Nanobody substitutions against an SGNH domain-containing protein from Legionella parisiensis

Target sequence: MLVIALVGFYCKSKEGFLNRPFWKNFNEVNAQFVGPAWQYTKNDLCLKRYPFDEAKDYQWWFCMINKSKKPTVILLGNSFANQLYPGLLHNKLFSNETILSIGTCDAAKVGTTPLVDMPADPAFPCAGDRPLHQEKFINNIIKQNVGSLKYAIIAGLYGASEEYLARLKSRIDFLEKNHIKVIVFYLILFLIKKMLKAV

Starting nanobody, numbered sequentially along the chain: QVQLAETGGGLVQPGGARTLSCAASESNIRGYDLGWYRQAPGKPRELVAEIEDDGKAFYGDSLKGRFTISRDNAANTVNLQMNNLAPEDTALYYCNAENWPSGYYYNYWGQGTQVTVSS

All structures and effects here come from a structural model, so they are plausible predictions that no measurement has confirmed.

Round 1 makes Y105R in the binder's CDR3, and the modelled interface deteriorates. Y105 rests against the target's helical residues S170, D173 and F174, and its backbone hydrogen bonds to S170. With arginine, the model cannot place the binder reliably. Trading a ring for a flexible cation near target K177 may be costly in this sequence, but there are no dependable new contacts to check that against.

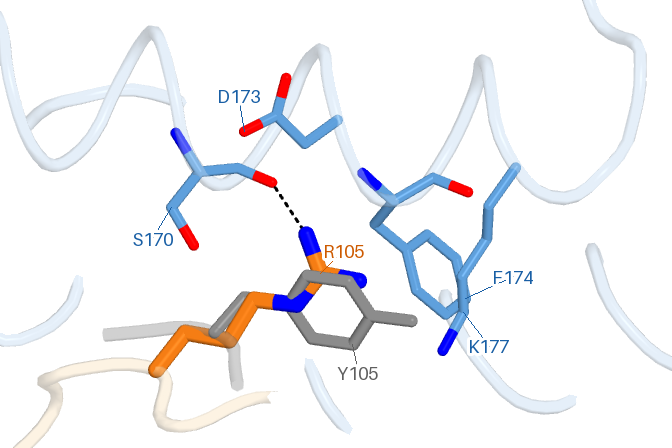
Y105R beside target S170, D173, F174 and K177, with the old side chain gray, the new one orange and the target's residues blue. Throughout, dashed lines are the polar contacts of just the one model drawn; the text goes by what most predictions agree on, which may be fewer bonds.

In round 2, E50R in CDR2 is predicted to be harmful. The glutamate lies along target K143 and forms a salt bridge with it, whereas the arginine variant has no well-defined binding position. The likely cause is that an attraction to the lysine becomes a repulsion.

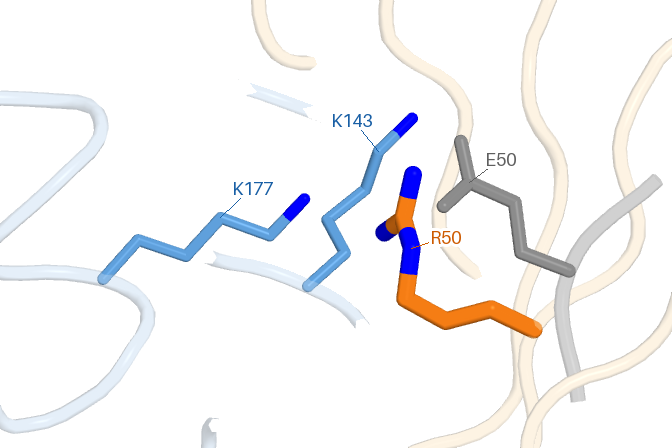
E50R with target K143 and K177.

Round 3 tries Y105K, and the modelled interface gets worse. Lysine offers a slim, mobile chain where tyrosine lays a flat face against target S170, D173 and F174. The docking becomes uncertain, perhaps because this parent sequence relies on that packing.

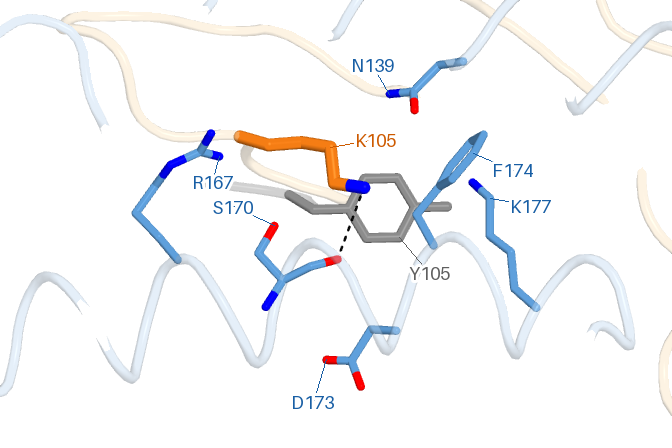
Y105K with target S170, D173, F174, K177 and their neighbors.

Y105Q, in round 4, is also predicted to be harmful, again without a trustworthy placement. Glutamine is neutral, so added positive charge cannot be the whole explanation at this position. All the replacements so far remove the ring, and the starting sequence remains the parent.

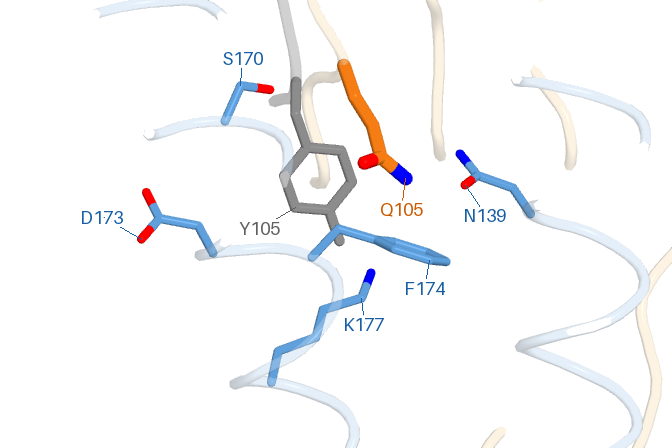
Y105Q with target N139, S170, D173, F174 and K177.

With N107D in round 5, the modelled interface improves. This CDR3 asparagine already sits against target K177. Aspartate has nearly the same shape, so it keeps that contact and adds a salt bridge, which probably accounts for the gain. The binder's W100 also picks up contact with target S170. N107D joins the parent sequence.

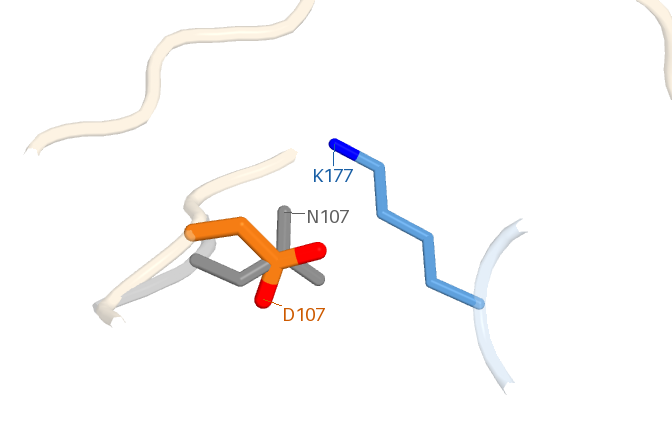
N107D with target K177.

Round 6 introduces Y104E in CDR3, which is predicted to be very harmful. The tyrosine covers target A166 and R167, and the glutamate variant cannot be docked with any certainty. An acid next to an arginine sounds attractive, but it seems a poor exchange for a broad ring that can cover both an alanine and the arginine's long side chain.

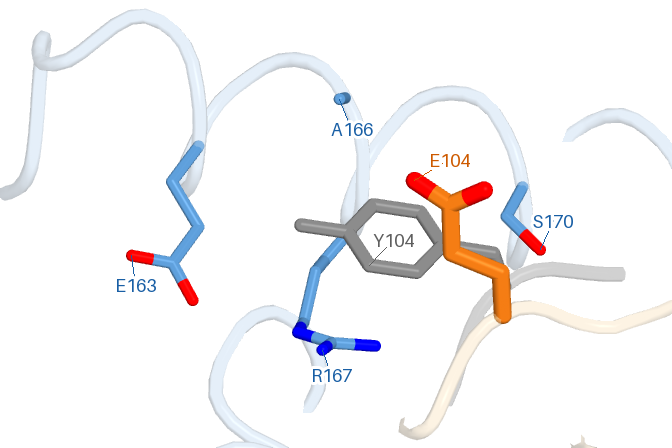
Y104E with target E163, A166, R167 and S170.

The modelled interface deteriorates with F58Y in round 7. F58, in CDR2, leans on target N140 and Q144. Tyrosine adds only a hydroxyl, yet the binder's position becomes unreliable. There may be no room or suitable partner for that group, though the contacts do not settle it.

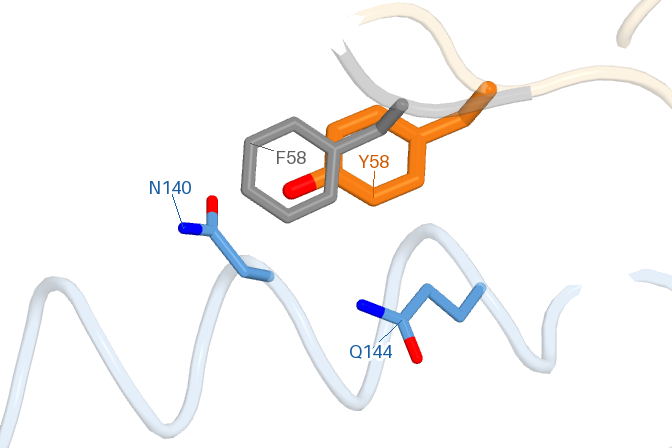
F58Y with target N140 and Q144.

Round 8 makes S102R in CDR3, and it is predicted to be helpful. The serine only grazes target V110 and R167. Arginine is similarly peripheral, although it also brushes target G111 and T112. Such light contacts do not really explain the gain. S102R is carried forward alongside N107D.

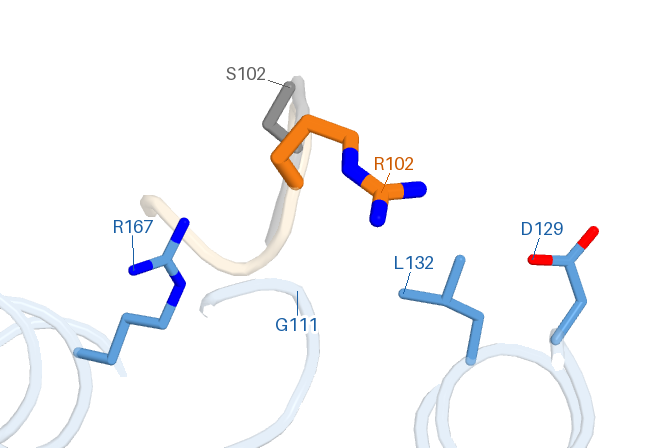
S102R with target G111, D129, L132 and R167.

F58I, the substitution in round 9, makes the modelled interface worse. In the current parent sequence, the phenylalanine spans target N140, K143 and Q144. Isoleucine keeps K143 and Q144 but loses N140. This suggests that hydrophobicity alone is insufficient, and that the reach and flat shape of the ring matter.

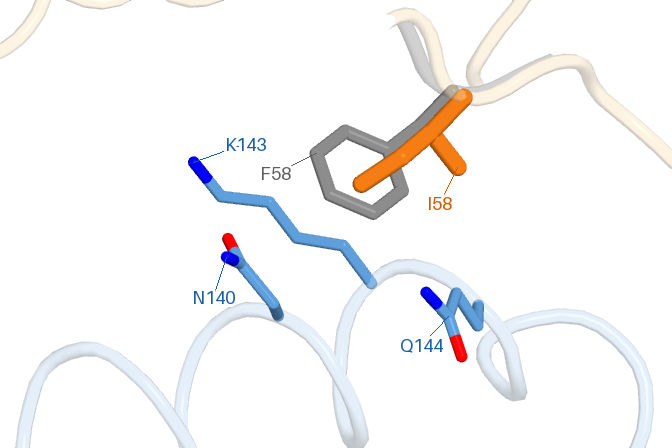
F58I with target N140, K143 and Q144.

Round 10 applies Y105R to the parent sequence that now carries D107 and R102, and the modelled interface improves. Arginine preserves the backbone hydrogen bond to target S170 and the packing against S170, D173 and F174. It gives up a hydrogen bond that tyrosine makes to K177 in this parent, and brings a like charge close to that lysine. Elsewhere, target K143 gains a salt bridge from the binder's E52 and loses the one from E98.

These contacts offer no obvious reason for a gain, and the same substitution is harmful in the round 1 prediction. The nearby D107 may offset the extra positive charge, but its role is not separated from that of R102. Evidently a substitution's effect can depend on the sequence around it. R105 stays in the parent sequence.

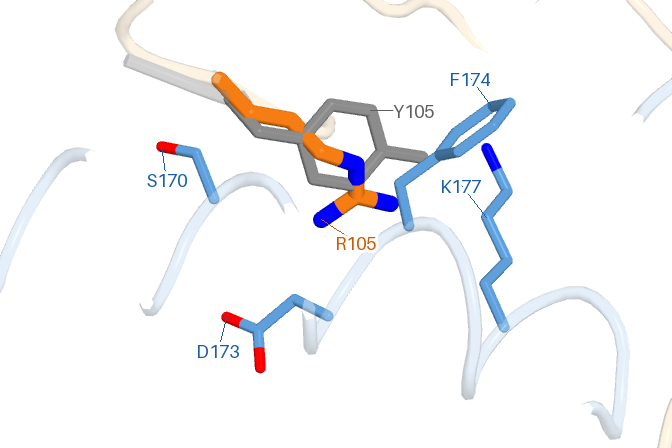
Y105R with target S170, D173, F174 and K177.

In round 11, K56W in CDR2 makes the modelled interface deteriorate sharply. The lysine is only marginally in touch with target N140 and Q144, and tryptophan makes no consistent contact with the target at all. So little contact is lost that the size of the drop is unexplained. An indirect effect on the loop is possible.

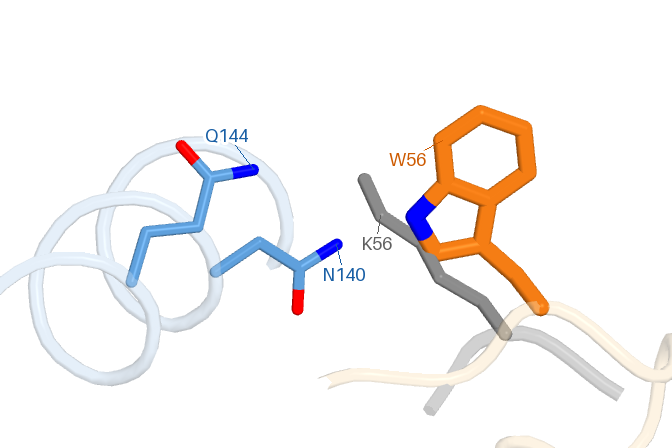
K56W with target N140 and Q144.

Round 12 tests E52W in CDR2, and the prediction is that it is harmful. The glutamate forms salt bridges with target K136 and K143 and a hydrogen bond with N140. Tryptophan merely lies against K136 and N140. The binder's P44 also loses contact with target H179, as does R105 with target D173. A bulky ring probably suits this polar patch poorly and may nudge the whole binder.

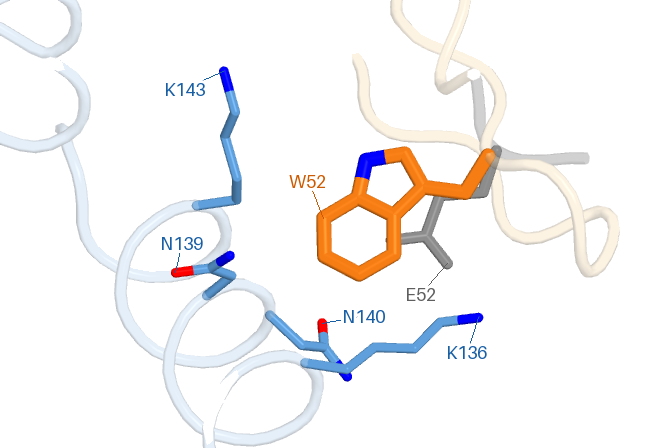
E52W with target K136, N139, N140 and K143.

F58N in round 13 is predicted to be strongly harmful. Where phenylalanine sits firmly against target N140, K143 and Q144, the small asparagine only skims N140 and Q144. The salt bridge to K143 also shifts from the binder's E52 back to E98. Although these target residues are polar, they appear to favor a ring lying across them over a short polar partner.

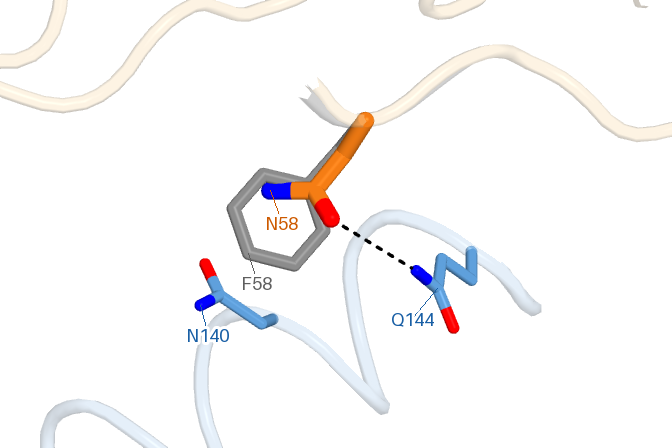
F58N with target N140 and Q144, with the old binder laid onto the new pose.

Round 14 makes R105H, and the modelled interface deteriorates badly. Arginine runs along target S170, D173 and F174, while histidine leaves the model unsure where the binder sits. Histidine is shorter than either arginine or tyrosine and may fail to span this surface, so having a ring is apparently not enough.

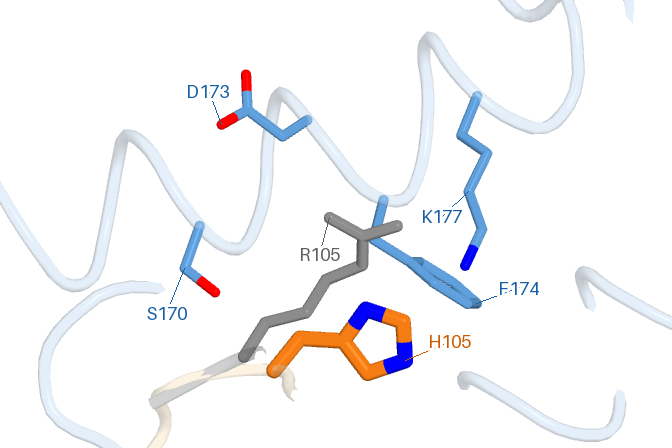
R105H with target S170, D173, F174 and K177.

A large deterioration of the modelled interface follows E98F in round 15. This CDR3 glutamate contacts target F174 and forms a salt bridge with K177, and no credible placement emerges for the variant. Phenylalanine could in principle pair with F174, but it removes a countercharge between target K143 and K177 and may also crowd the site.

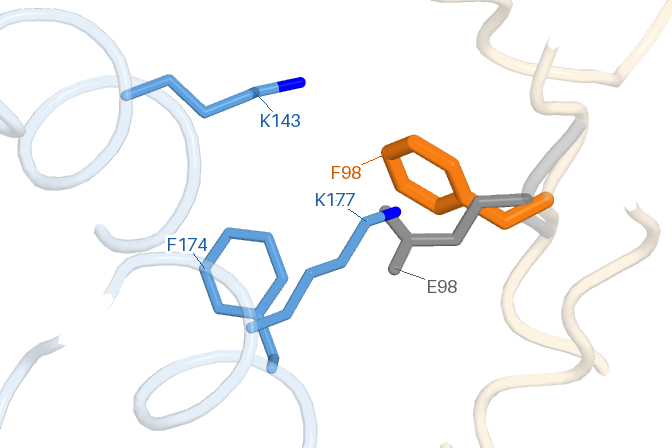
E98F with target K143, F174 and K177, with the variant laid onto the earlier design's pose.

G103L, in round 16, is predicted to be very harmful. The CDR3 glycine makes only faint contact with target L132, E135, R167 and S170, yet with leucine the docking is no longer dependable. There may be no space for a side chain, or the loop may need backbone angles that glycine adopts most easily. Light contact does not mean that a position is free to change.

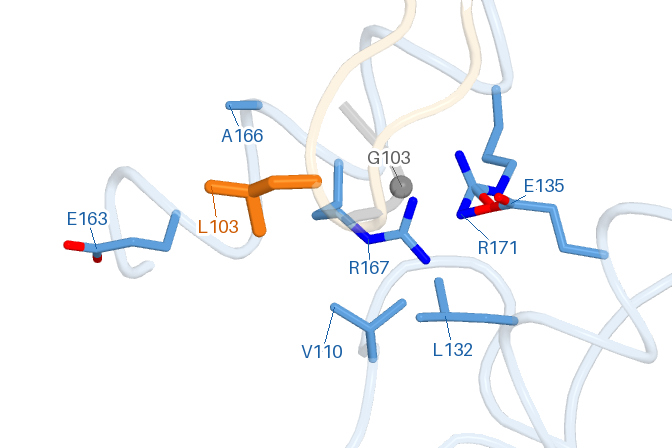
G103L with target residues including L132, E135, R167 and R171, with the variant laid onto the earlier design's pose.

Round 17 makes E52N, and the modelled interface improves. Asparagine gives up the glutamate's salt bridges to target K136 and K143, but keeps a hydrogen bond to N140 and forms one to K143. The neighboring binder residue D53 takes over the salt bridge to K136, while D33 and E50 still pair with K143. A compact neutral amide may fit better among these acids, preserving the hydrogen bonding that tryptophan loses. E52N is kept.

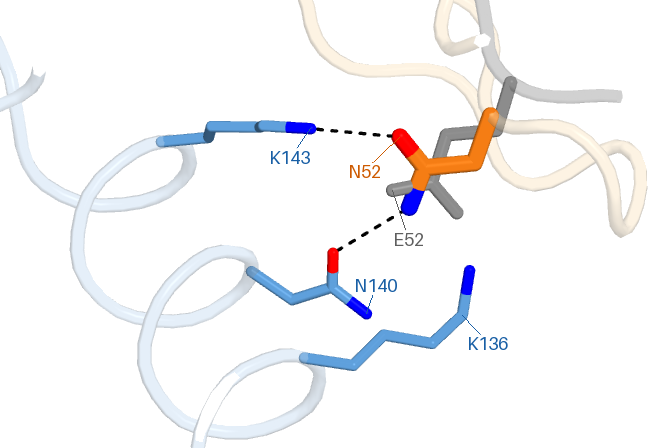
E52N with target K136, N140 and K143.

The best design overall combines E52N, S102R, Y105R and N107D. Its modelled interface is much better than the starting one and is predicted with confidence.

Final nanobody: QVQLAETGGGLVQPGGARTLSCAASESNIRGYDLGWYRQAPGKPRELVAEINDDGKAFYGDSLKGRFTISRDNAANTVNLQMNNLAPEDTALYYCNAENWPRGYRYDYWGQGTQVTVSS

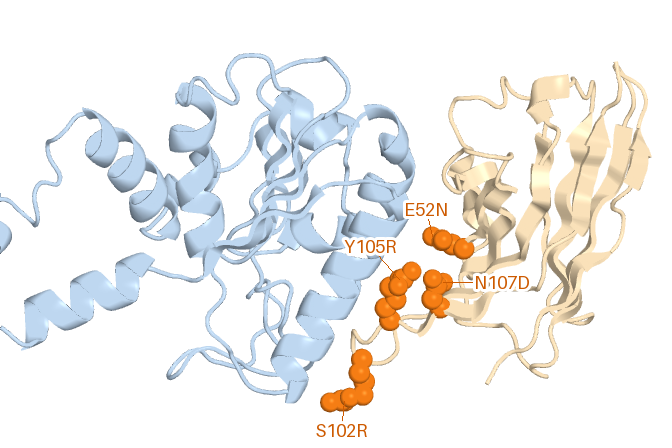
The final complex, with the target pale blue, the binder pale orange and the side chains that differ from the start as orange spheres.

The predictions favor a binder that answers the lysines on this target's helices with acidic and hydrogen-bonding side chains. Target K177 pairs with E98 and D107, takes hydrogen bonds from Y37 and N96, and rests against W109. Target K143 pairs with D33 and E50, and K136 with D53. Between them, position 52 does best with a small amide that reaches target N140 and K143.

The predictions also favor broad side chains lying across the helices: F58 over target N140, K143 and Q144, Y104 over A166 and R167, and W100 over the patch around S170 and F174. Position 105 needs to cover target S170, D173 and F174, with arginine preferred to tyrosine only once D107 and R102 are present. Backbone hydrogen bonds from binder R45, R102 and R105 to target H179, R167 and S170, respectively, complete the interface.

The changes to avoid, according to the model, are reversing the charge at 50, replacing the acid at 98 with a ring, putting tryptophan at 52 or 56, and adding bulk at G103. Likewise disfavored are tyrosine, isoleucine or asparagine at 58, glutamate at 104, and lysine, glutamine or histidine at 105, at least in the sequences where they are tested.